The target is the cell division protein SepF from Exiguobacterium.

Target sequence: MRQSNIAPLHATKKTKSQVILSEPRVFNEAQEIGEHLRQNRAVIVNMQRMSKDQSRQMINFLSGVVFALDGTITTISQNTLLCVPNNVELAGSISNLLGEDDINHKGW

Starting nanobody sequence, numbered sequentially and not by an antibody scheme: QLQLVESGGGLVQAGGSMRLSCAASRNIGYDKMGWHRQAPGKQRELVAKILAIVTNYADSVKGRFTISRDNTKNTVYLQMNSLKVEDTAVYYCAAHEFERNIDYWGQGTQVTVSS

The predicted pose of the binder on its target:
């Protein structure tokens, strides 16, 4: 008998999925975000503090990381990305209704 | 302001292939681009999208359709293989401008798949 019937249940419950919130100021912070993705953590990245050029560098970098990991990257709001690794399935959409009532406007 | 112009639609027999093109009026770099379709009497649905180099597909087209981007031509493509009658729709190109959170749409191109 392996005596594992107790330990396996505990071990299974210890692997929680994490979502990391990140608000980078400069592109140099990209490596840290990439490492979260490599560790199977989802990351929400708000780039409101970044310049336009550095934001595009960050999008390009993170899309490359996500591509290599077979994950998904999408925009979810102004200046905000959601990056998920391949162990997370992204479903649903978010409409942008701020300031306008457009019931036919669905996010994609 | 951004203009999107679709081309490449038309009539094709089931099992055939077709490539749609979407020319953008300026370099949108790695903004999110997508193809949507609307069949008569149905709601518009996402078919495929690309953000930089990452792609996503509707389940109904996965394995048959491929979205790609040529940044040197400011053009996004939808390669459609193994077409089915159910793929008959008007296909729209869309772009999402990240910084302003604004969507832009083309006028659409008709794809008709005959049995």
């Amino acid at each position: 008998m392996r005596q594992s019937n107790i330990a396996p249940l505990h071990a299974t419950k210890k692997t929680k999925s994490q979502v990391i919130l990140s608000e980078p100021r400069v592109f140099n912070e990209a490596q840290e975000i990439g490492e979260h993705l490599r560790q199977n953590r989802a990351v929400i990245v708000n780039m409101q503090r970044m310049s336009k050029d550095q934001s595009r560098q960050m999008i390009n970098f993170l899309s490359g990381v996500v591509f290599a990991l077979d994950g998904t990257i999408t925009t979810i709001s102004q200046n905000t990305l959601l990056c998920v690794p391949n162990n997370v399935e992204l479903a649903g959409s978010i409409s942008n209704l701020l300031g306008e009532d457009d019931i036919n406007h669905k996010g994609w | 302001q951004l203009q999107l112009v679709e081309s490449g639609g038309g009539l094709v027999q089931a099992g055939g292939s077709m490539r749609l093109s979407c020319a953008a009026s300026r370099n949108i770099g790695y903004d999110k681009m997508g193809w949507h379709r609307q069949a008569p009497g149905k709601q518009r649905e996402l078919v495929a999208k690309i953000l930089a180099i990452v792609t996503n597909y509707a389940d109904s087209v996965k394995g048959r359709f491929t979205i790609s981007r040529d940044n040197t031509k400011n053009t996004v493509y939808l390669q459609m293989n193994s077409l089915k009658v159910e793929d008959t729709a008007v296909y729209y190109c869309a772009a999402h401008e990240f910084e302003r959170n604004i969507d832009y749409w083309g006028q659409g191109t008709q794809v008709t798949v005959s049995s």

All structures and changes in binding described here are computed predictions, unconfirmed by measurement.

L51G/F98M/E99Q/N101Q is predicted to leave the binder holding the target far less tightly than the starting design, which stays the running best. In the starting design, binder L51 in CDR2 rests against target I73 and T74. In CDR3, F98 sits among target M47, I59 and L81, E99 forms a salt bridge with target R56, and N101 lies against target Q78. The mutant cannot be placed reliably on the target. Lost hydrophobic contact is a plausible cause, but no single mutation can be blamed.

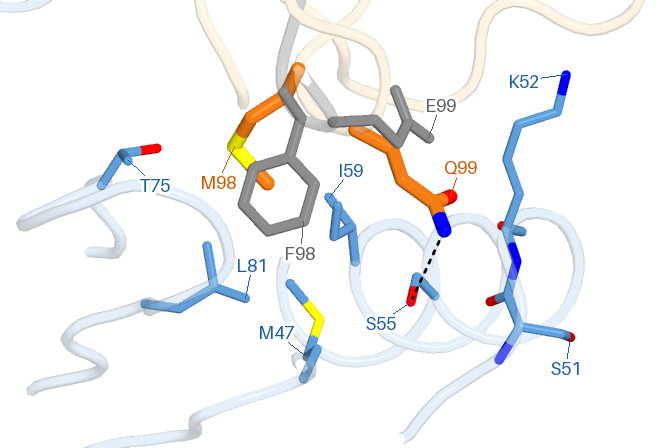
F98M and E99Q near target M47, K52, I59 and L81, with old side chains in gray, new ones in orange and target residues in blue. Throughout, dashed lines are the polar contacts of just the one model drawn; the description keeps to bonds found in a majority of the models.

The V54H variant is a weaker predicted binder than the running best. Binder V54 in CDR2 nestles between S63, V66 and F67 of a target helix and I73 of the adjoining strand. The mutant has no dependable model, but this largely nonpolar site probably suits a compact valine better than a larger, polar ring.

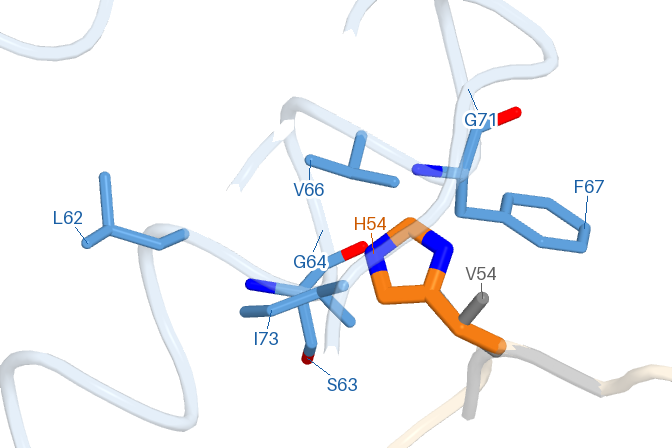
V54H laid onto the earlier pose, with target S63, V66, F67 and I73.

For G34D, predicted affinity is far lower than that of the running best. Binder G34 in CDR1 only grazes W108, the target's last residue, and the mutant's placement is uncertain. Several binder side chains surround that tryptophan, so an aspartate may crowd the ring and bury a charge beside it.

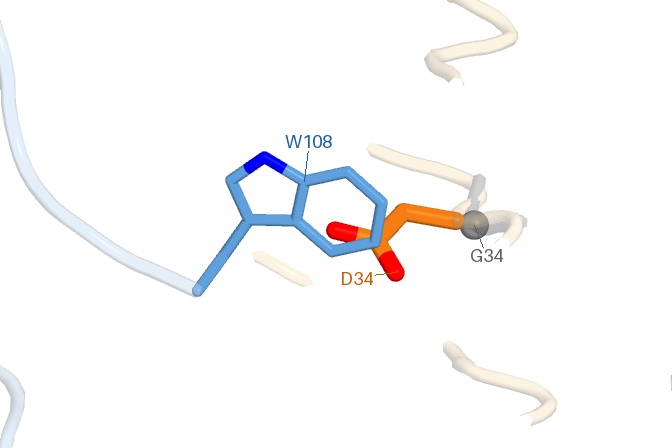
G34D laid onto the earlier pose, beside target W108.

The computed result for K32V/K49V/A52I/N101D is much weaker binding. Binder K32 and K49 both flank target W108, with K32 hydrogen bonding to target T75 and K49 to the W108 backbone. Binder A52 skims target N60 and S63, and binder N101 meets target Q78. Valine offers neither lysine's reach nor its hydrogen-bonding tip, which may matter, though the mutations are not separated and their new contacts are unknown.

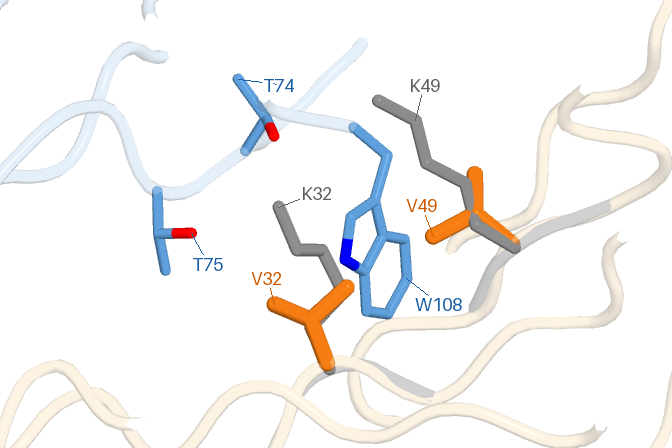
K32V and K49V laid onto the earlier pose, with target T74, T75 and W108.

Against the target, the N101D form is predicted to perform about on a par with the running best, and it is not kept. The aspartate retains asparagine's contact with target Q78 and adds target S77, while binder D103 loses its packing against target W108. This tolerance suggests that the previous mutant's loss involves its other mutations.

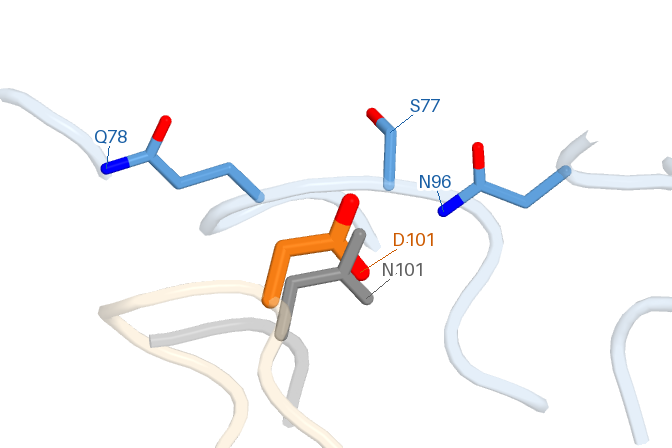
N101D with target S77, Q78 and N96.

Binding is modelled for A52Q/A95V/F98N/D103H, which hurts it severely. Binder A52 and A95 have only marginal contacts, whereas F98 fills the target's hydrophobic patch and binder D103 hydrogen bonds to target W108 and touches target H105. No trustworthy complex emerges. A small polar amide at binder position 98 seems a poor partner for target M47, I59 and L81, although the other mutations may contribute.

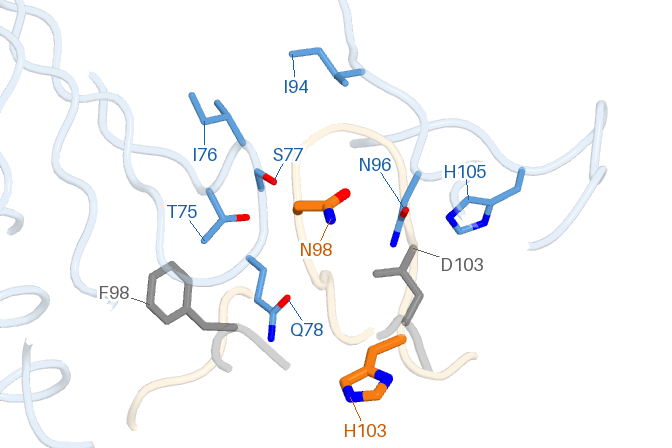
F98N and D103H laid onto the earlier pose, with target T75, Q78, N96 and H105.

M33F/F98V is expected to leave the binder gripping the target less tightly. Binder M33 in CDR1 scarcely reaches target W108, so a ring there might act by disturbing the nanobody's own packing. At binder position 98, valine is hydrophobic but may be too short for the patch that phenylalanine covers. Without a reliable placement, neither explanation can be singled out.

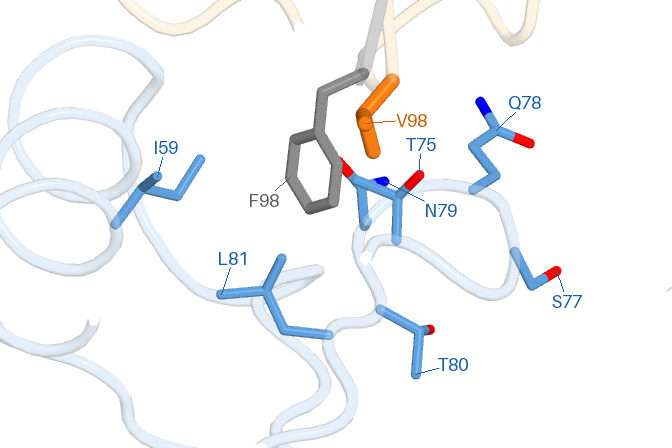
F98V laid onto the earlier pose, with target I59, T75, N79 and L81.

The N101G variant is a stronger predicted binder and becomes the running best. The asparagine's contact with target Q78 gives way to a backbone hydrogen bond to target N96. The backbones of binder F98 and E99 also gain hydrogen bonds to target N79, and binder W105 comes against target H105. Removing the side chain may let CDR3 settle more closely along the target's loops.

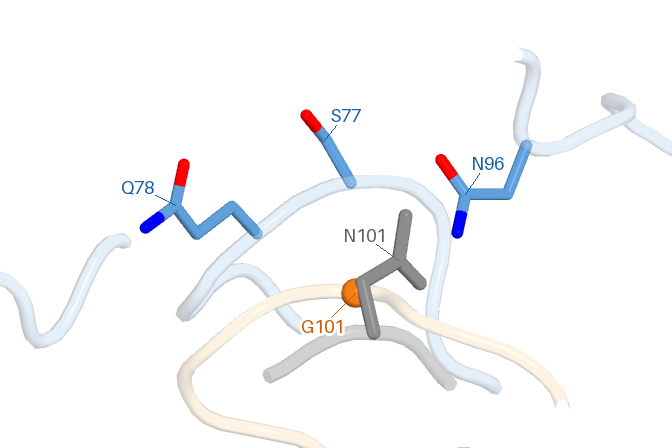
N101G with target S77, Q78 and N96.

For M33L/F98N, computed affinity is far below that of the running best. Binder M33 is peripheral to target W108, while binder F98 combines its hydrophobic contacts with a backbone hydrogen bond to target N79. The mutant's contacts cannot be assigned. F98N again accompanies a large loss, consistent with a need for nonpolar bulk there, though it is not tested alone.

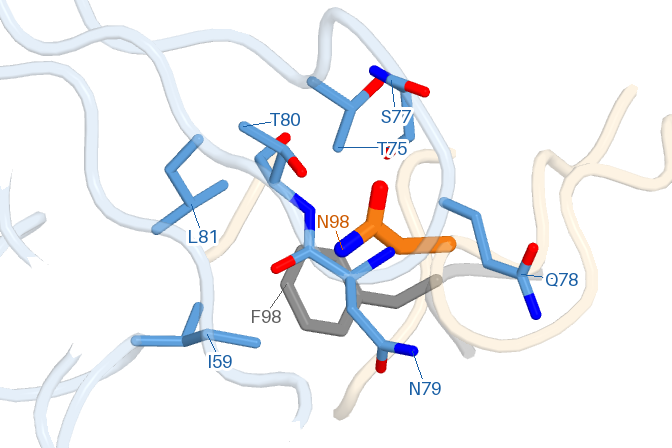
F98N laid onto the earlier pose, with target I59, T75, N79 and L81.

The computed result for K32Q/E99F is much tighter binding, and both mutations join N101G in the running best. Binder Q32 gives up lysine's hydrogen bond to the target W108 backbone but stays against that residue, and it bonds to target T74 and to both the side chain and backbone of T75. An amide can donate and accept hydrogen bonds, which suits this threonine-rich strand. Binder E99, which by now makes only backbone hydrogen bonds to target Q78 and N79, becomes a ring lying along target K52, S55 and R56, and the bond to Q78 survives. The long aliphatic stems of lysine and arginine can offer a good surface for such a ring. Elsewhere, binder K49 gains a hydrogen bond to target T74, and binder H36 loses contact with target W108. Either mutation, or both, could account for the gain.

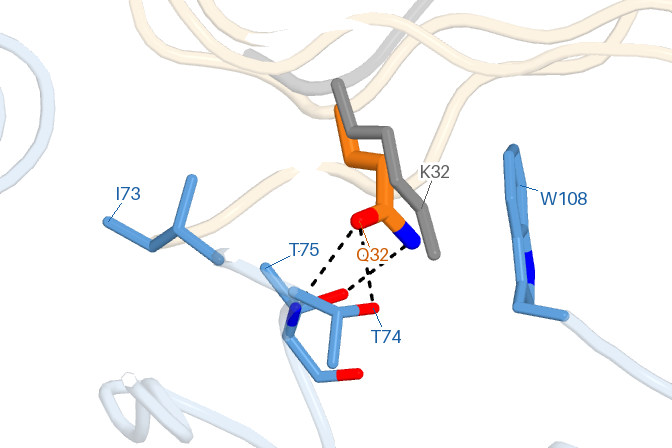
K32Q with target I73, T74, T75 and W108.

Against the target, the L51T form is predicted to perform far worse than the running best. Binder L51 lies across target I73 and T74, and with threonine the complex can no longer be modelled with confidence. The strand appears to need leucine's length and nonpolar surface, which also fits the loss in the earlier mutant containing L51G.

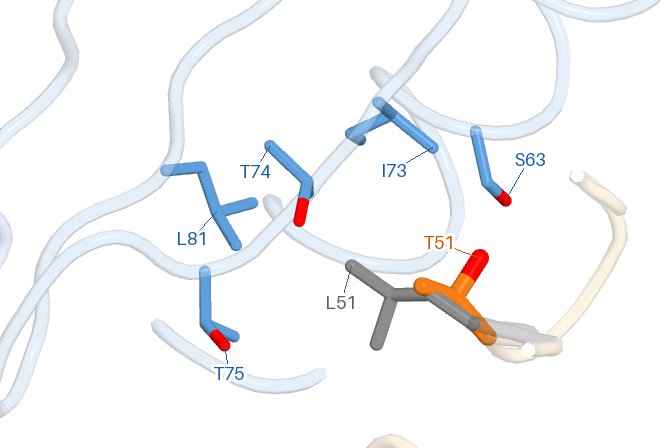
L51T laid onto the earlier pose, with target S63, I73 and T74.

Binding is modelled for D103W, which neither clearly helps nor hurts it, so the aspartate stays. Binder D103 touches target N96 and hydrogen bonds to target W108, whereas the tryptophan merely brushes target I94. Binder A94 and H96 lose their packing against target W108, and binder Q32 loses a hydrogen bond to target T75. Binder H96 gains a bond to that threonine and a contact with target S77, which may compensate.

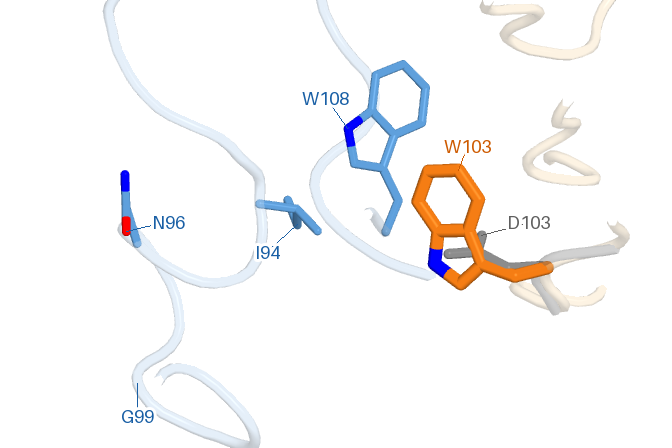
D103W with target I94, N96 and W108.

N56V/G101N is predicted to loosen the binder's hold on the target. Binder position 56 in CDR2 has only glancing contact with target T72 as either residue. The restored N101 keeps the backbone hydrogen bond to target N96 and touches target S77 and Q78, but binder Q32 loses its packing on target T75 and its bond to that backbone. The result agrees with the earlier preference for glycine, though N56V may share responsibility.

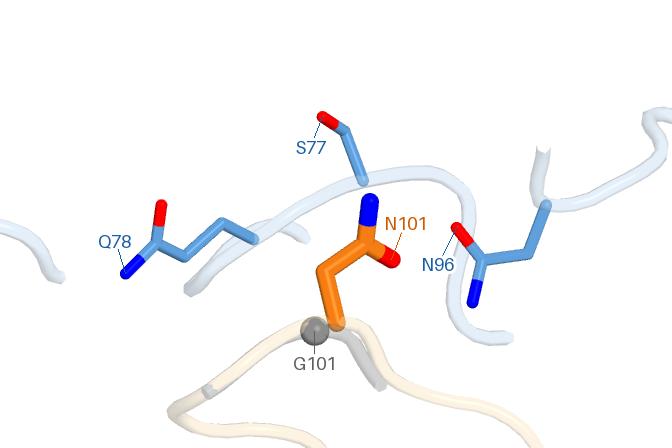
G101N with target S77, Q78 and N96.

The F98I variant is about the same as the running best in predicted binding and is not carried forward. Isoleucine keeps the contacts with target T75, N79 and L81 and the backbone bond to N79, but gives up target M47, I59 and T80. Binder I53 also slips away from target S63. An aromatic ring therefore seems dispensable here if a sizeable hydrophobic side chain remains.

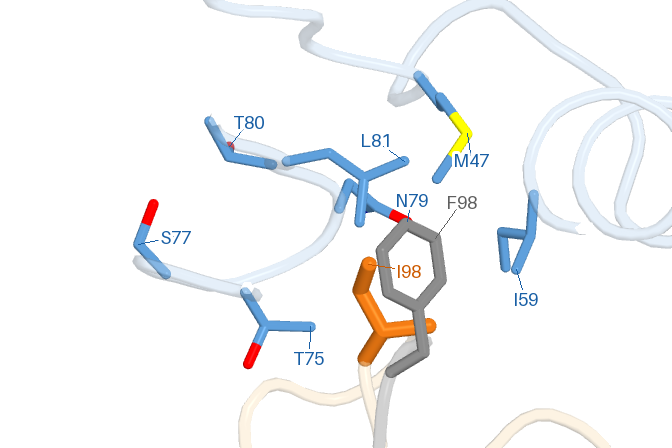
F98I with target M47, I59, T75, N79 and L81.

For Y30F/I53Y/A94R/G101S, predicted affinity is lower than that of the running best. Binder F30 keeps tyrosine's contacts with target R56 and I59 and adds N60. Binder R94 stays against target W108 and adds hydrogen bonds to the target backbone at K106 and G107, while binder S101 keeps the bond to target N96 and adds Q78. However, binder Y53 hardly meets target F67, where isoleucine rests on both S63 and F67. Binder Q32 and W105 also lose packing against target T75 and H105, respectively. These losses may outweigh the additions, but the mutations cannot be ranked individually.

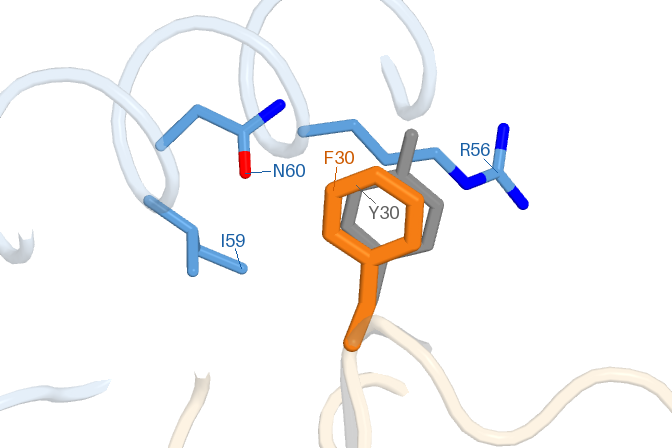
Y30F with target R56, I59 and N60.

The computed result for G29E/A52G/N56E/E97D is tighter binding, and this mutant becomes the running best. Binder E56 lies against target T72 and hydrogen bonds to it, where the shorter asparagine only grazes it. Binder position 52 still just skims target S63, but the backbones of its neighbours L51 and I53 now hydrogen bond to that serine, perhaps because glycine lets CDR2 adjust. Binder E29 gains a faint contact with target N60, and binder position 97 has no steady contact before or after. Packing is lost between binder I53 and target S63, and between binder F98 and target T75. The CDR2 mutations offer the likeliest explanation, although neither is isolated.

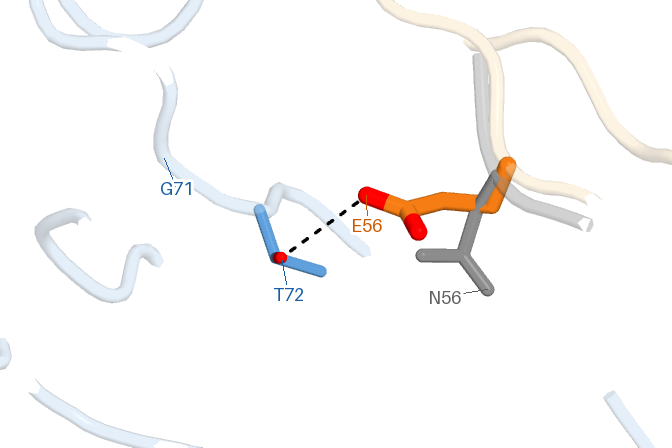
N56E with target G71 and T72.

The best design overall carries G29E/K32Q/A52G/N56E/E97D/E99F/N101G. It is predicted to bind far better than the starting design, and its interface is modelled with confidence.

Final sequence: QLQLVESGGGLVQAGGSMRLSCAASRNIEYDQMGWHRQAPGKQRELVAKILGIVTEYADSVKGRFTISRDNTKNTVYLQMNSLKVEDTAVYYCAAHDFFRGIDYWGQGTQVTVSS

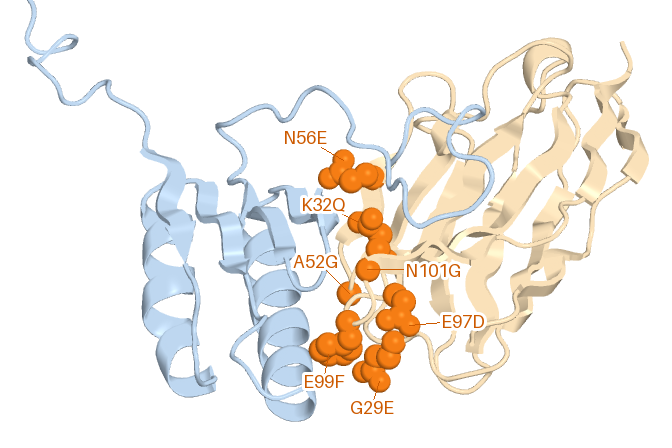
The final complex, with the target in pale blue, the binder in pale orange and side chains that differ from the start as orange spheres.

The predictions favor a binder with well-fitted hydrophobic anchors: leucine at 51 against target I73 and T74, compact valine at 54 beside target V66 and F67, and phenylalanine or isoleucine at 98 near target L81. They also favor glycine at binder position 101. With support only from combined mutations, they favor glutamine at 32 for target T74 and T75, phenylalanine at 99 along the target helix, glycine at 52, and glutamate at 56 for target T72. Target W108 stays enclosed by binder Q32, L46, K49, A94, H96 and D103, although the last tolerates tryptophan. The predictions argue against aspartate at binder position 34, threonine at 51 and histidine at 54, and, less directly, against small or polar side chains at 98.